# Side-chain swaps in a minibinder against a Streptomyces Ig-like domain-containing protein

The target was an Ig-like domain-containing protein from Streptomyces, or possibly a single domain of it. Its site was a surface of strands and flanking loops, where hydrophobic side chains lay among charged ones.

Target sequence: MTAGAAQALQVIMRSSRFEASDDRSTVARAAQDLSEGAGVSGTGDGDVCRIYTPVGTAEAELRITWRRSGSVPESDPDPKFTVLPMGERALTATDGAFLRFVCRSAKLTGAGPAHVDIGVERGGMPTTPEGDPGELKDAYATVAHSFSLAMAKELDCEDDAGLPEKPELRPRQ

Starting 67-residue minibinder: QTVSEVATTPEAKRRIANTPVGATFEFERYRVRVEAKDPDFDVAYVEATPLDGSAPPVRMFIRLNHR

A model of the two together, with the target as the first chain:
Amino acid sequence: MTAGAAQALQVIMRSSRFEASDDRSTVARAAQDLSEGAGVSGTGDGDVCRIYTPVGTAEAELRITWRRSGSVPESDPDPKFTVLPMGERALTATDGAFLRFVCRSAKLTGAGPAHVDIGVERGGMPTTPEGDPGELKDAYATVAHSFSLAMAKELDCEDDAGLPEKPELRPRQ
Amino acid sequence: QTVSEVATTPEAKRRIANTPVGATFEFERYRVRVEAKDPDFDVAYVEATPLDGSAPPVRMFIRLNHR
């Protein structure tokens, strides 16, 4: 996990201490599940990992999820979403973020490239988000980017699925 | 109960999925307005307002059909 992603998690979890499973090992398992679970349709979903503070309850949980979509985007995002210029589609908010990237990889079978979504979602029974809205949006997007890039690397996506090394946090106009 | 508890139930998610953008519905102790949807991610951006006025509105992303 990058230093930027670790700092973003501190913003989201409101703690300098948090507990996550080994994210390289967890991402590798999720990539394997994605590759194996797609079937003929090329779709599936699952968890990558869960992150929580050492002193928190289940309400202070963050879920990192994956989904392999069988469809391509059919419309532009609604302007009310905060849209970021990375991957095929990226949305961020004060309580979550979602990023889709397109993966071409020899590890993946099927007709055409895979469309992979990474979601950063609050788990348990979360409270109202606290903190600066812009900072929260940036933090969620940063975490979504970090796990998306890690997933793209585990899947052996050509050119890291076009994902930048650092997150693109300036919204598209 | 928090607004997040209400909004994450399967029943609430079905109501949100079936409510057009810009429309509202009442669910439990909240008025829920659907502000936007993204069918590609299967998410909605909603605003929930307690009917009794006990708290200000809260905006949330909600995953509609994940698990």

All structures here were computed, and each effect on binding was judged from a predicted interface rather than measured.

In the starting complex, binder Phe41 lay among target Leu91, Phe98 and their neighbours, and binder Phe61 rested against target Phe81 and Ala93. Salt bridges joined binder Asp38 and Asp40 to target Arg89, and binder Arg63 to target Glu121.

## 1. D42P and V43E

With D42P and V43E, both in the binder's third strand, computed binding fell far below that of the start. Binder Asp42 had only grazed target Arg67, while Val43 had leaned on target Phe98. The mutant could not be placed reliably. Proline may have distorted the strand, or glutamate may have been unwelcome beside an aromatic ring.

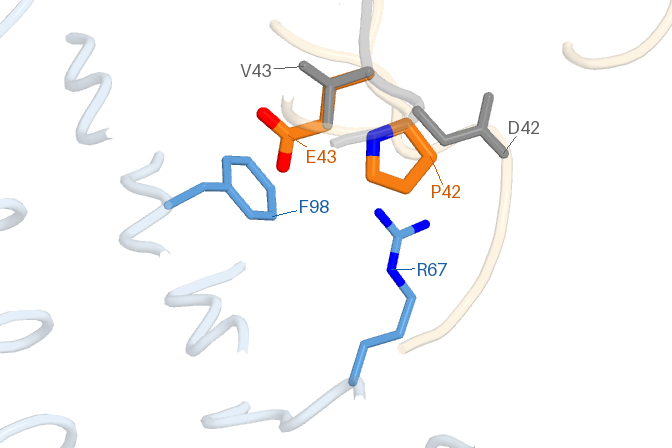
D42P and V43E laid onto the earlier pose, with old side chains gray, new ones orange, and target Arg67 and Phe98 blue. Here and below, any dashes link polar atoms that lie close in one sampled model; only those that persist from model to model count as bonds in the text.

## 2. V58A and R67N

Together, V58A and R67N were predicted to boost binding greatly, and this mutant became the running best. In the binder's fourth strand, Val58 had hardly reached target Thr128, whereas Ala58 nestled against target Met125 and Pro126. Binder position 67 had no lasting contact either way.

The binder shifted, bringing its Thr2, Val3 and Ser4 onto the target loop from Gly123 to Met125 and giving up a salt bridge to target Lys80. The smaller alanine plausibly allowed this, though neither swap was tested alone.

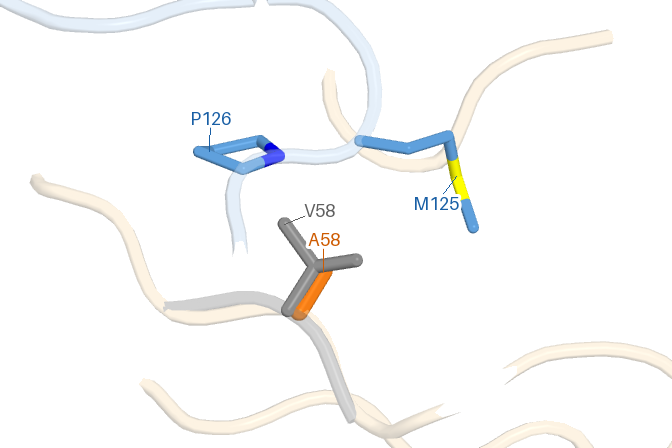
V58A beside target Met125 and Pro126, with the old binder laid onto the new pose.

## 3. T2Y

Predicted affinity was much lower with T2Y. Near the binder's N-terminus, Thr2 had sat against target Gly124, but tyrosine merely brushed Met125 and Pro126. Binder Ser4 also lost its backbone hydrogen bond to target Gly124, suggesting that the ring did not fit this close approach.

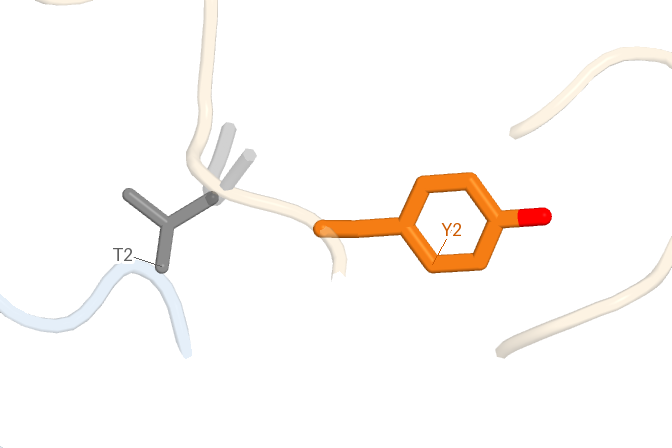
T2Y, with the old binder laid onto the new pose and no target residue near enough to draw.

## 4. D40A and F41Y

The mutant carrying D40A and F41Y was expected to be a far weaker binder. In this binder loop, Asp40 had paired with target Arg89, while Phe41 had contacted target Leu91, Phe98, Leu99 and the surrounding charged residues. No dependable pose emerged, and the pair alone could not show which swap mattered.

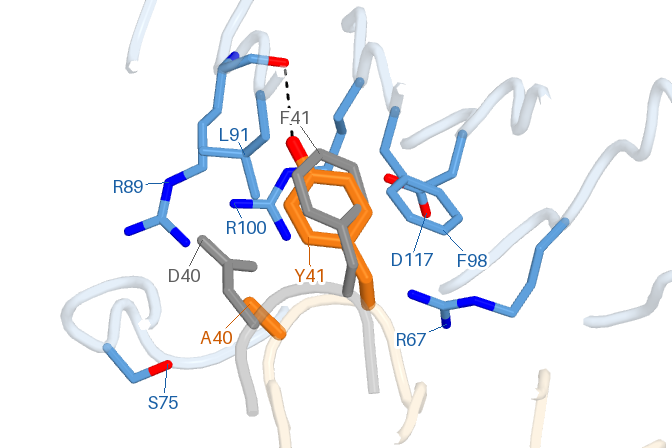
D40A and F41Y among target Arg67, Arg89, Leu91, Phe98 and Arg100.

## 5. F41Y

On its own, F41Y sent computed binding sharply down. One added hydroxyl on the binder's loop was enough to leave the pose uncertain. The hollow around target Leu91 and Phe98 probably offered it neither room nor a suitable hydrogen-bond partner. The separate cost of D40A remained unknown.

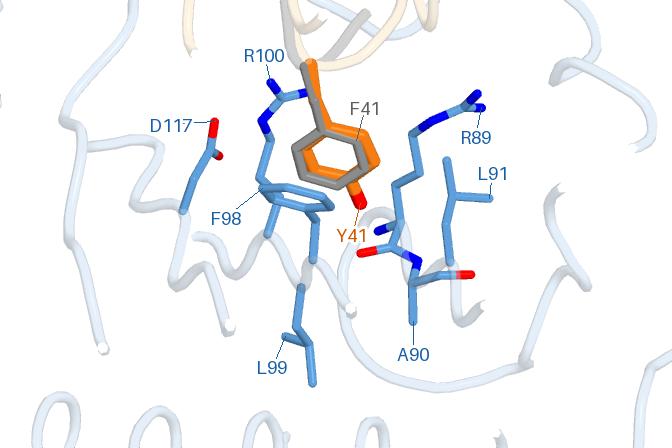
F41Y laid onto the earlier pose, near target Arg89, Leu91, Phe98 and Asp117.

## 6. A58G

The modelled interface deteriorated with A58G. Binder Ala58 had pressed against target Met125 and Pro126, but glycine kept only a faint contact with Pro126, and the binder's first helix loosened its hold on that loop. New contacts with target Phe81 and Ser75 apparently could not replace the missing methyl group.

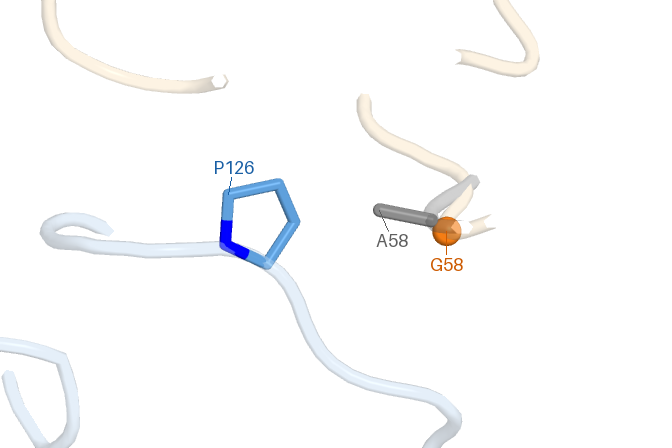
A58G beside target Pro126, with the old binder laid onto the new pose.

## 7. D40Q and F61E

Combining D40Q with F61E was predicted to diminish binding severely. Glutamine removed the charge that had paired the binder's loop with target Arg89. In the fourth strand, glutamate replaced a ring that had lain against target Phe81, Ala93 and Phe98, close to the acidic Asp95. Either change could explain why the mutant had no trustworthy placement.

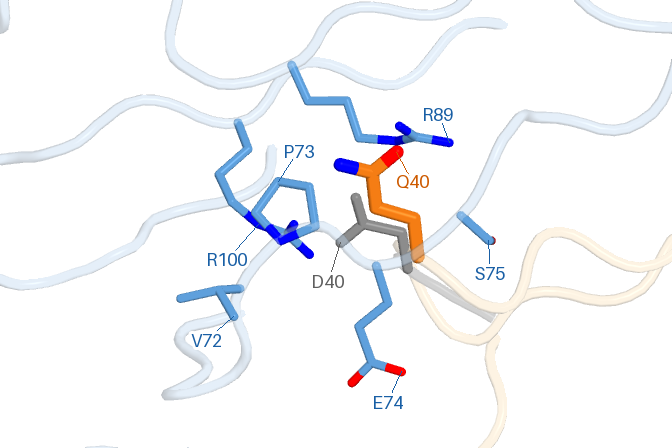
D40Q laid onto the earlier pose, near target Pro73, Arg89 and Arg100.

## 8. A58L

A58L gave a much lower predicted affinity. Leucine only skimmed target Pro126 through Thr128, and the binder moved, withdrawing its N-terminal residues from that loop. Taken with glycine and the original valine, this suggested a space about the size of a methyl group.

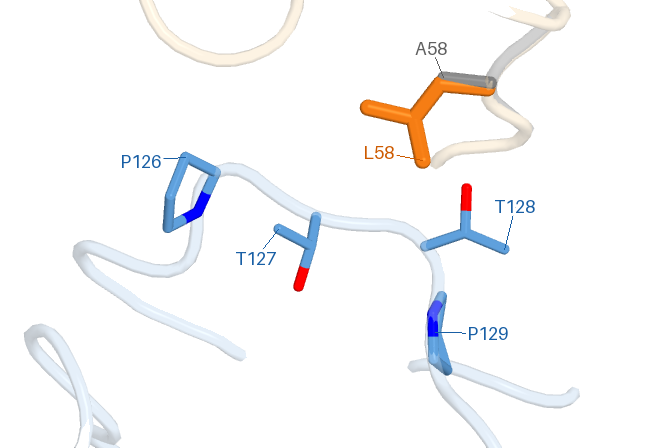
A58L near target Pro126 through Pro129, with the old binder laid onto the new pose.

## 9. T2V

Computed binding dropped steeply with T2V. Binder Val2 made no persistent contact, the pose shifted, and binder Val3 and Ser4 came away from target Gly123 through Met125. Valine is nearly the same shape as threonine, so polarity seemed to matter, although no hydrogen bond from Thr2 to the target had been evident.

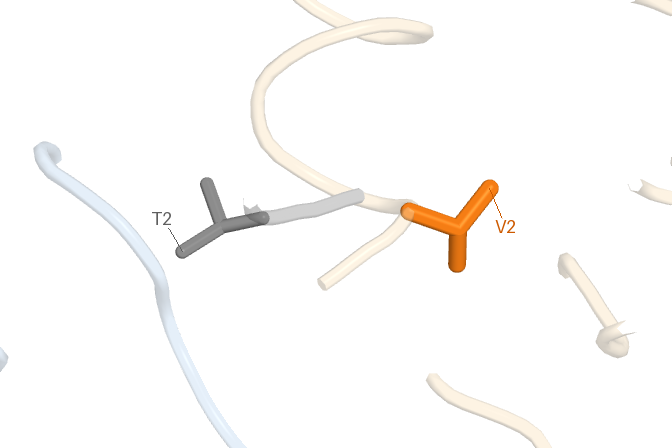
T2V, with the old binder laid onto the new pose and no target residue within drawing range.

## 10. P56L and R63E

With P56L and R63E, the modelled interface deteriorated badly. Binder Pro56, in a loop, had scarcely met target Thr127, but binder Arg63, in the fourth strand, had bridged target Asp117 and Glu121. Reversing the charge beside those acids was the likelier culprit, though the swaps came together and the mutant's pose was unresolved.

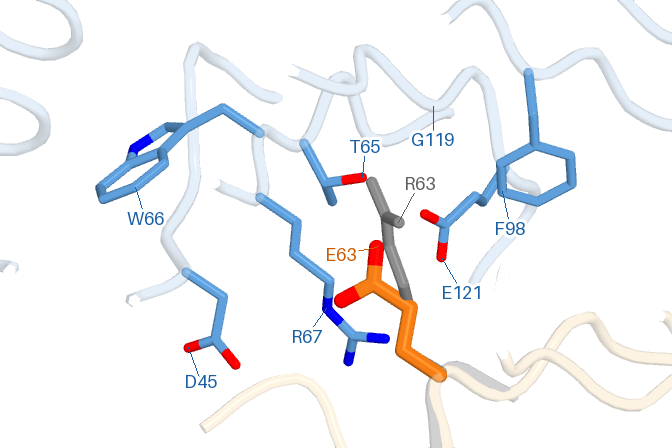
R63E laid onto the earlier pose, near target Thr65, Arg67, Phe98 and Glu121.

## 11. F61V

The F61V mutant was expected to be a weaker binder. Binder Phe61 had spread across target Lys80, Phe81, Ala93, Asp95, Gly96 and Phe98, of which valine reached only Phe98. Hydrophobicity alone appeared insufficient for so broad a patch.

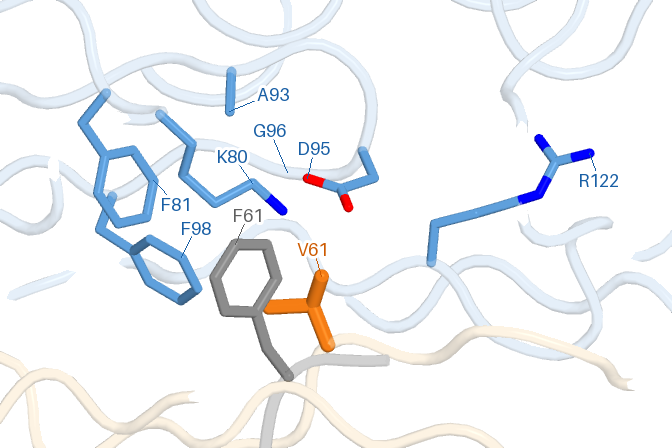
F61V facing target Lys80, Phe81, Ala93, Asp95 and Phe98.

## 12. F41R

Predicted affinity was far lower after F41R. The binder's loop lost the ring that had fitted against target Leu91 and Phe98, and no convincing pose remained. A positive charge there would presumably be repelled by target Arg89 and Arg100, and, like tyrosine, it brought a polar group to a site that seemed to prefer none.

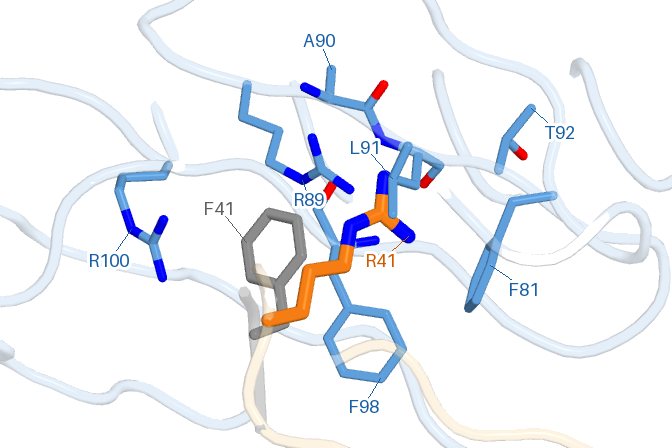
F41R laid onto the earlier pose, among target Arg89, Leu91, Phe98 and Arg100.

## 13. D38E

Computed binding went up with D38E, which joined the running best. In the binder's second strand, Asp38 had formed a salt bridge with target Arg89. Glutamate instead hydrogen-bonded to the backbone of target Asp78 and lay along Phe81 and Leu91. Its extra methylene probably supplied the reach, while binder Asp40 remained available to the target arginine.

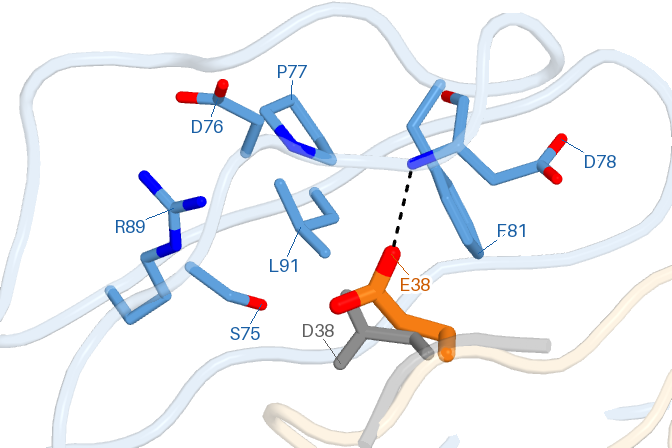
D38E with target Asp78, Phe81, Arg89 and Leu91.

## 14. R63M

R63M was predicted to diminish binding greatly. Methionine preserved the contact with target Phe98 but lost the salt bridges to Asp117 and Glu121 and the hydrogen bond to Thr65. Binder Arg59 also lost its backbone hydrogen bonds to target Arg122 and Pro126. The charged tip of binder Arg63 thus seemed to do much of its work.

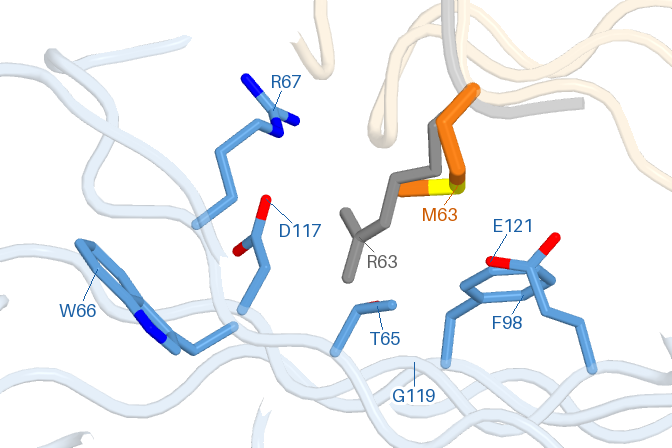
R63M with target Thr65, Phe98, Asp117 and Glu121.

## 15. A55I

A55I left predicted affinity about the same and was not kept. From a binder loop, isoleucine made fuller contact with target Met125 than alanine had. However, binder Ala58 lost that partner and Ser4 lost a hydrogen bond to target Gly124, so the changes may have cancelled.

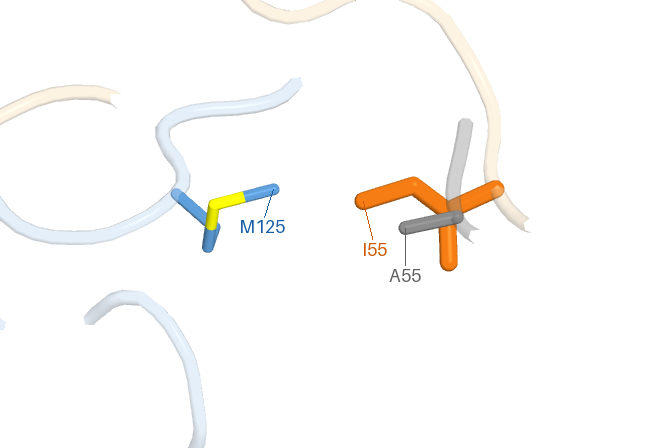
A55I beside target Met125.

## 16. T8R

The modelled interface improved with T8R, and the swap was carried forward. In the binder's first helix, Thr8 had just reached target Arg63. Arginine lay against that residue, formed a salt bridge with target Glu121 and hydrogen-bonded to the backbone of Arg122. Those gains apparently outweighed bringing two positive charges close together.

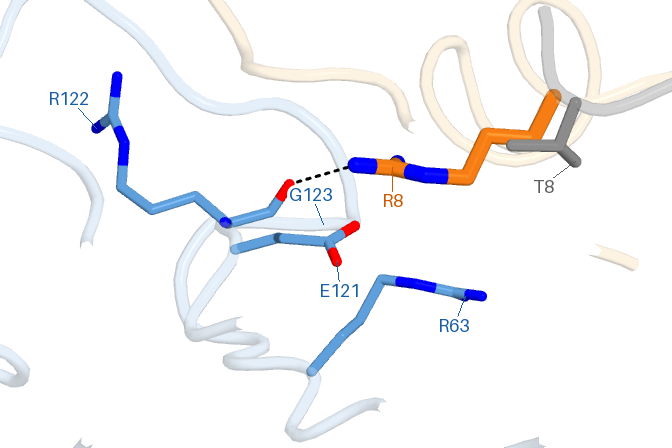
T8R with target Arg63, Glu121, Arg122 and Gly123.

## 17. T2Q

Computed binding hardly changed with T2Q, so the running best retained threonine. Binder Gln2 maintained the contact with target Gly124 and added Met125. Set beside tyrosine and valine, this suggested that the position accepted polar, non-aromatic side chains of different lengths.

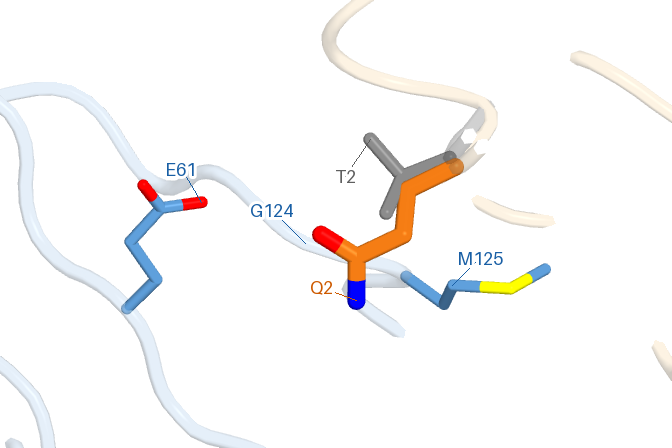
T2Q near target Glu61, Gly124 and Met125.

## 18. R63K

R63K lowered predicted affinity. Binder Lys63 paired with target Asp45 and the backbone of Trp66, abandoning arginine's contacts with target Thr65, Phe98, Asp117 and Glu121. Binder His66 also let go of target Gly46. Positive charge alone was seemingly no substitute for a flat guanidinium group able to engage several partners.

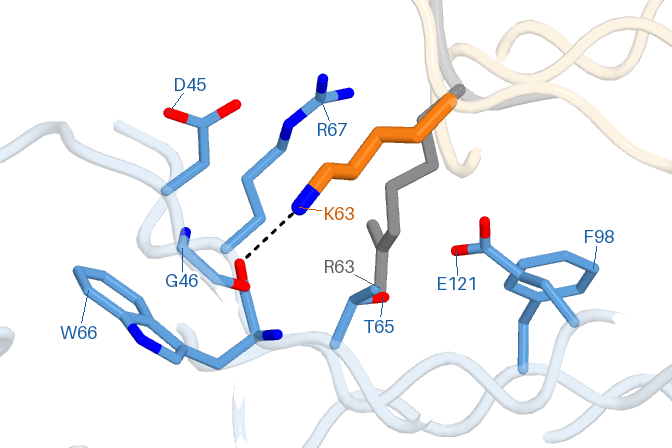
R63K with target Asp45, Thr65, Trp66, Phe98 and Glu121.

## 19. P57L

The P57L mutant was expected to bind about as well as the running best, which stayed unchanged. Both side chains at this binder loop position only brushed the target around Pro126 and Thr127. Elsewhere, a new salt bridge from binder Glu35 to target Lys80 may have offset a lost hydrogen bond from binder Arg59 to target Thr128.

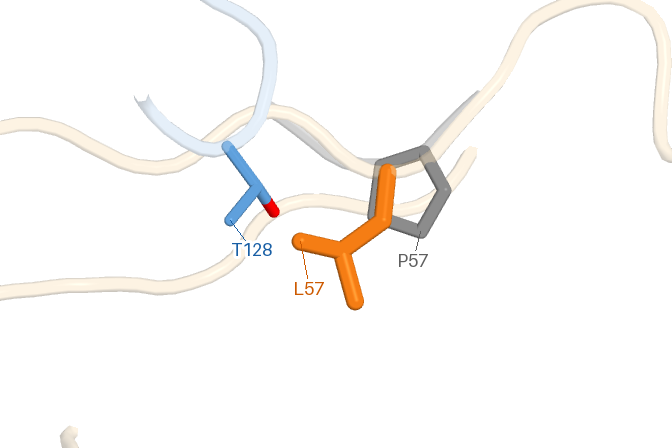
P57L beside target Thr128.

## The overall best and what the target wanted

The best design carried V58A, R67N, D38E and T8R, and its predicted affinity was far higher than that of the start.

Final sequence: QTVSEVARTPEAKRRIANTPVGATFEFERYRVRVEAKEPDFDVAYVEATPLDGSAPPARMFIRLNHN

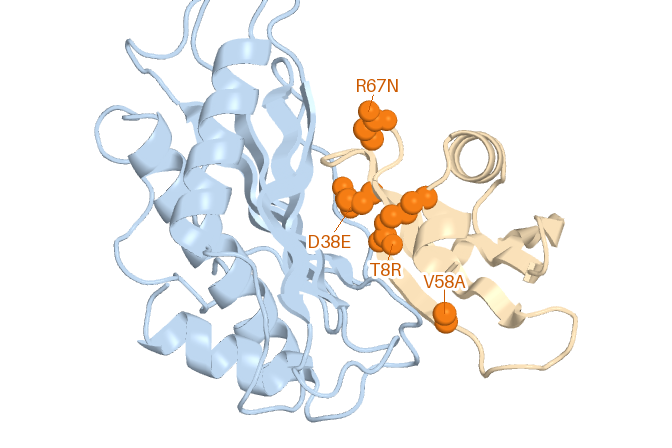
The final complex, with the target pale blue, the binder pale orange and side chains that differ from the start as orange spheres.

The predictions favored an interface centred on binder Phe41, against target Leu91 and Phe98, and binder Phe61, across target Phe81 through to the neighbouring Phe98. Around these rings they preferred long, charged binder side chains: Arg63 for target Asp117 and Glu121, Arg8 for the same Glu121, and Glu38 for the backbone of target Asp78. Binder Asp40 and Val43 contacted target Arg89 and Phe98 respectively, but neither was varied alone.

Along the target loop from Gly123 to Pro126, the predictions favored a close approach, with alanine at binder position 58 and threonine or glutamine at position 2. Larger hydrophobic residues at binder positions 55 and 57 brought no computed gain. The binder residues to avoid were tyrosine or arginine at 41, valine at 61, glycine or leucine at 58, valine or tyrosine at 2, and methionine or even lysine at 63.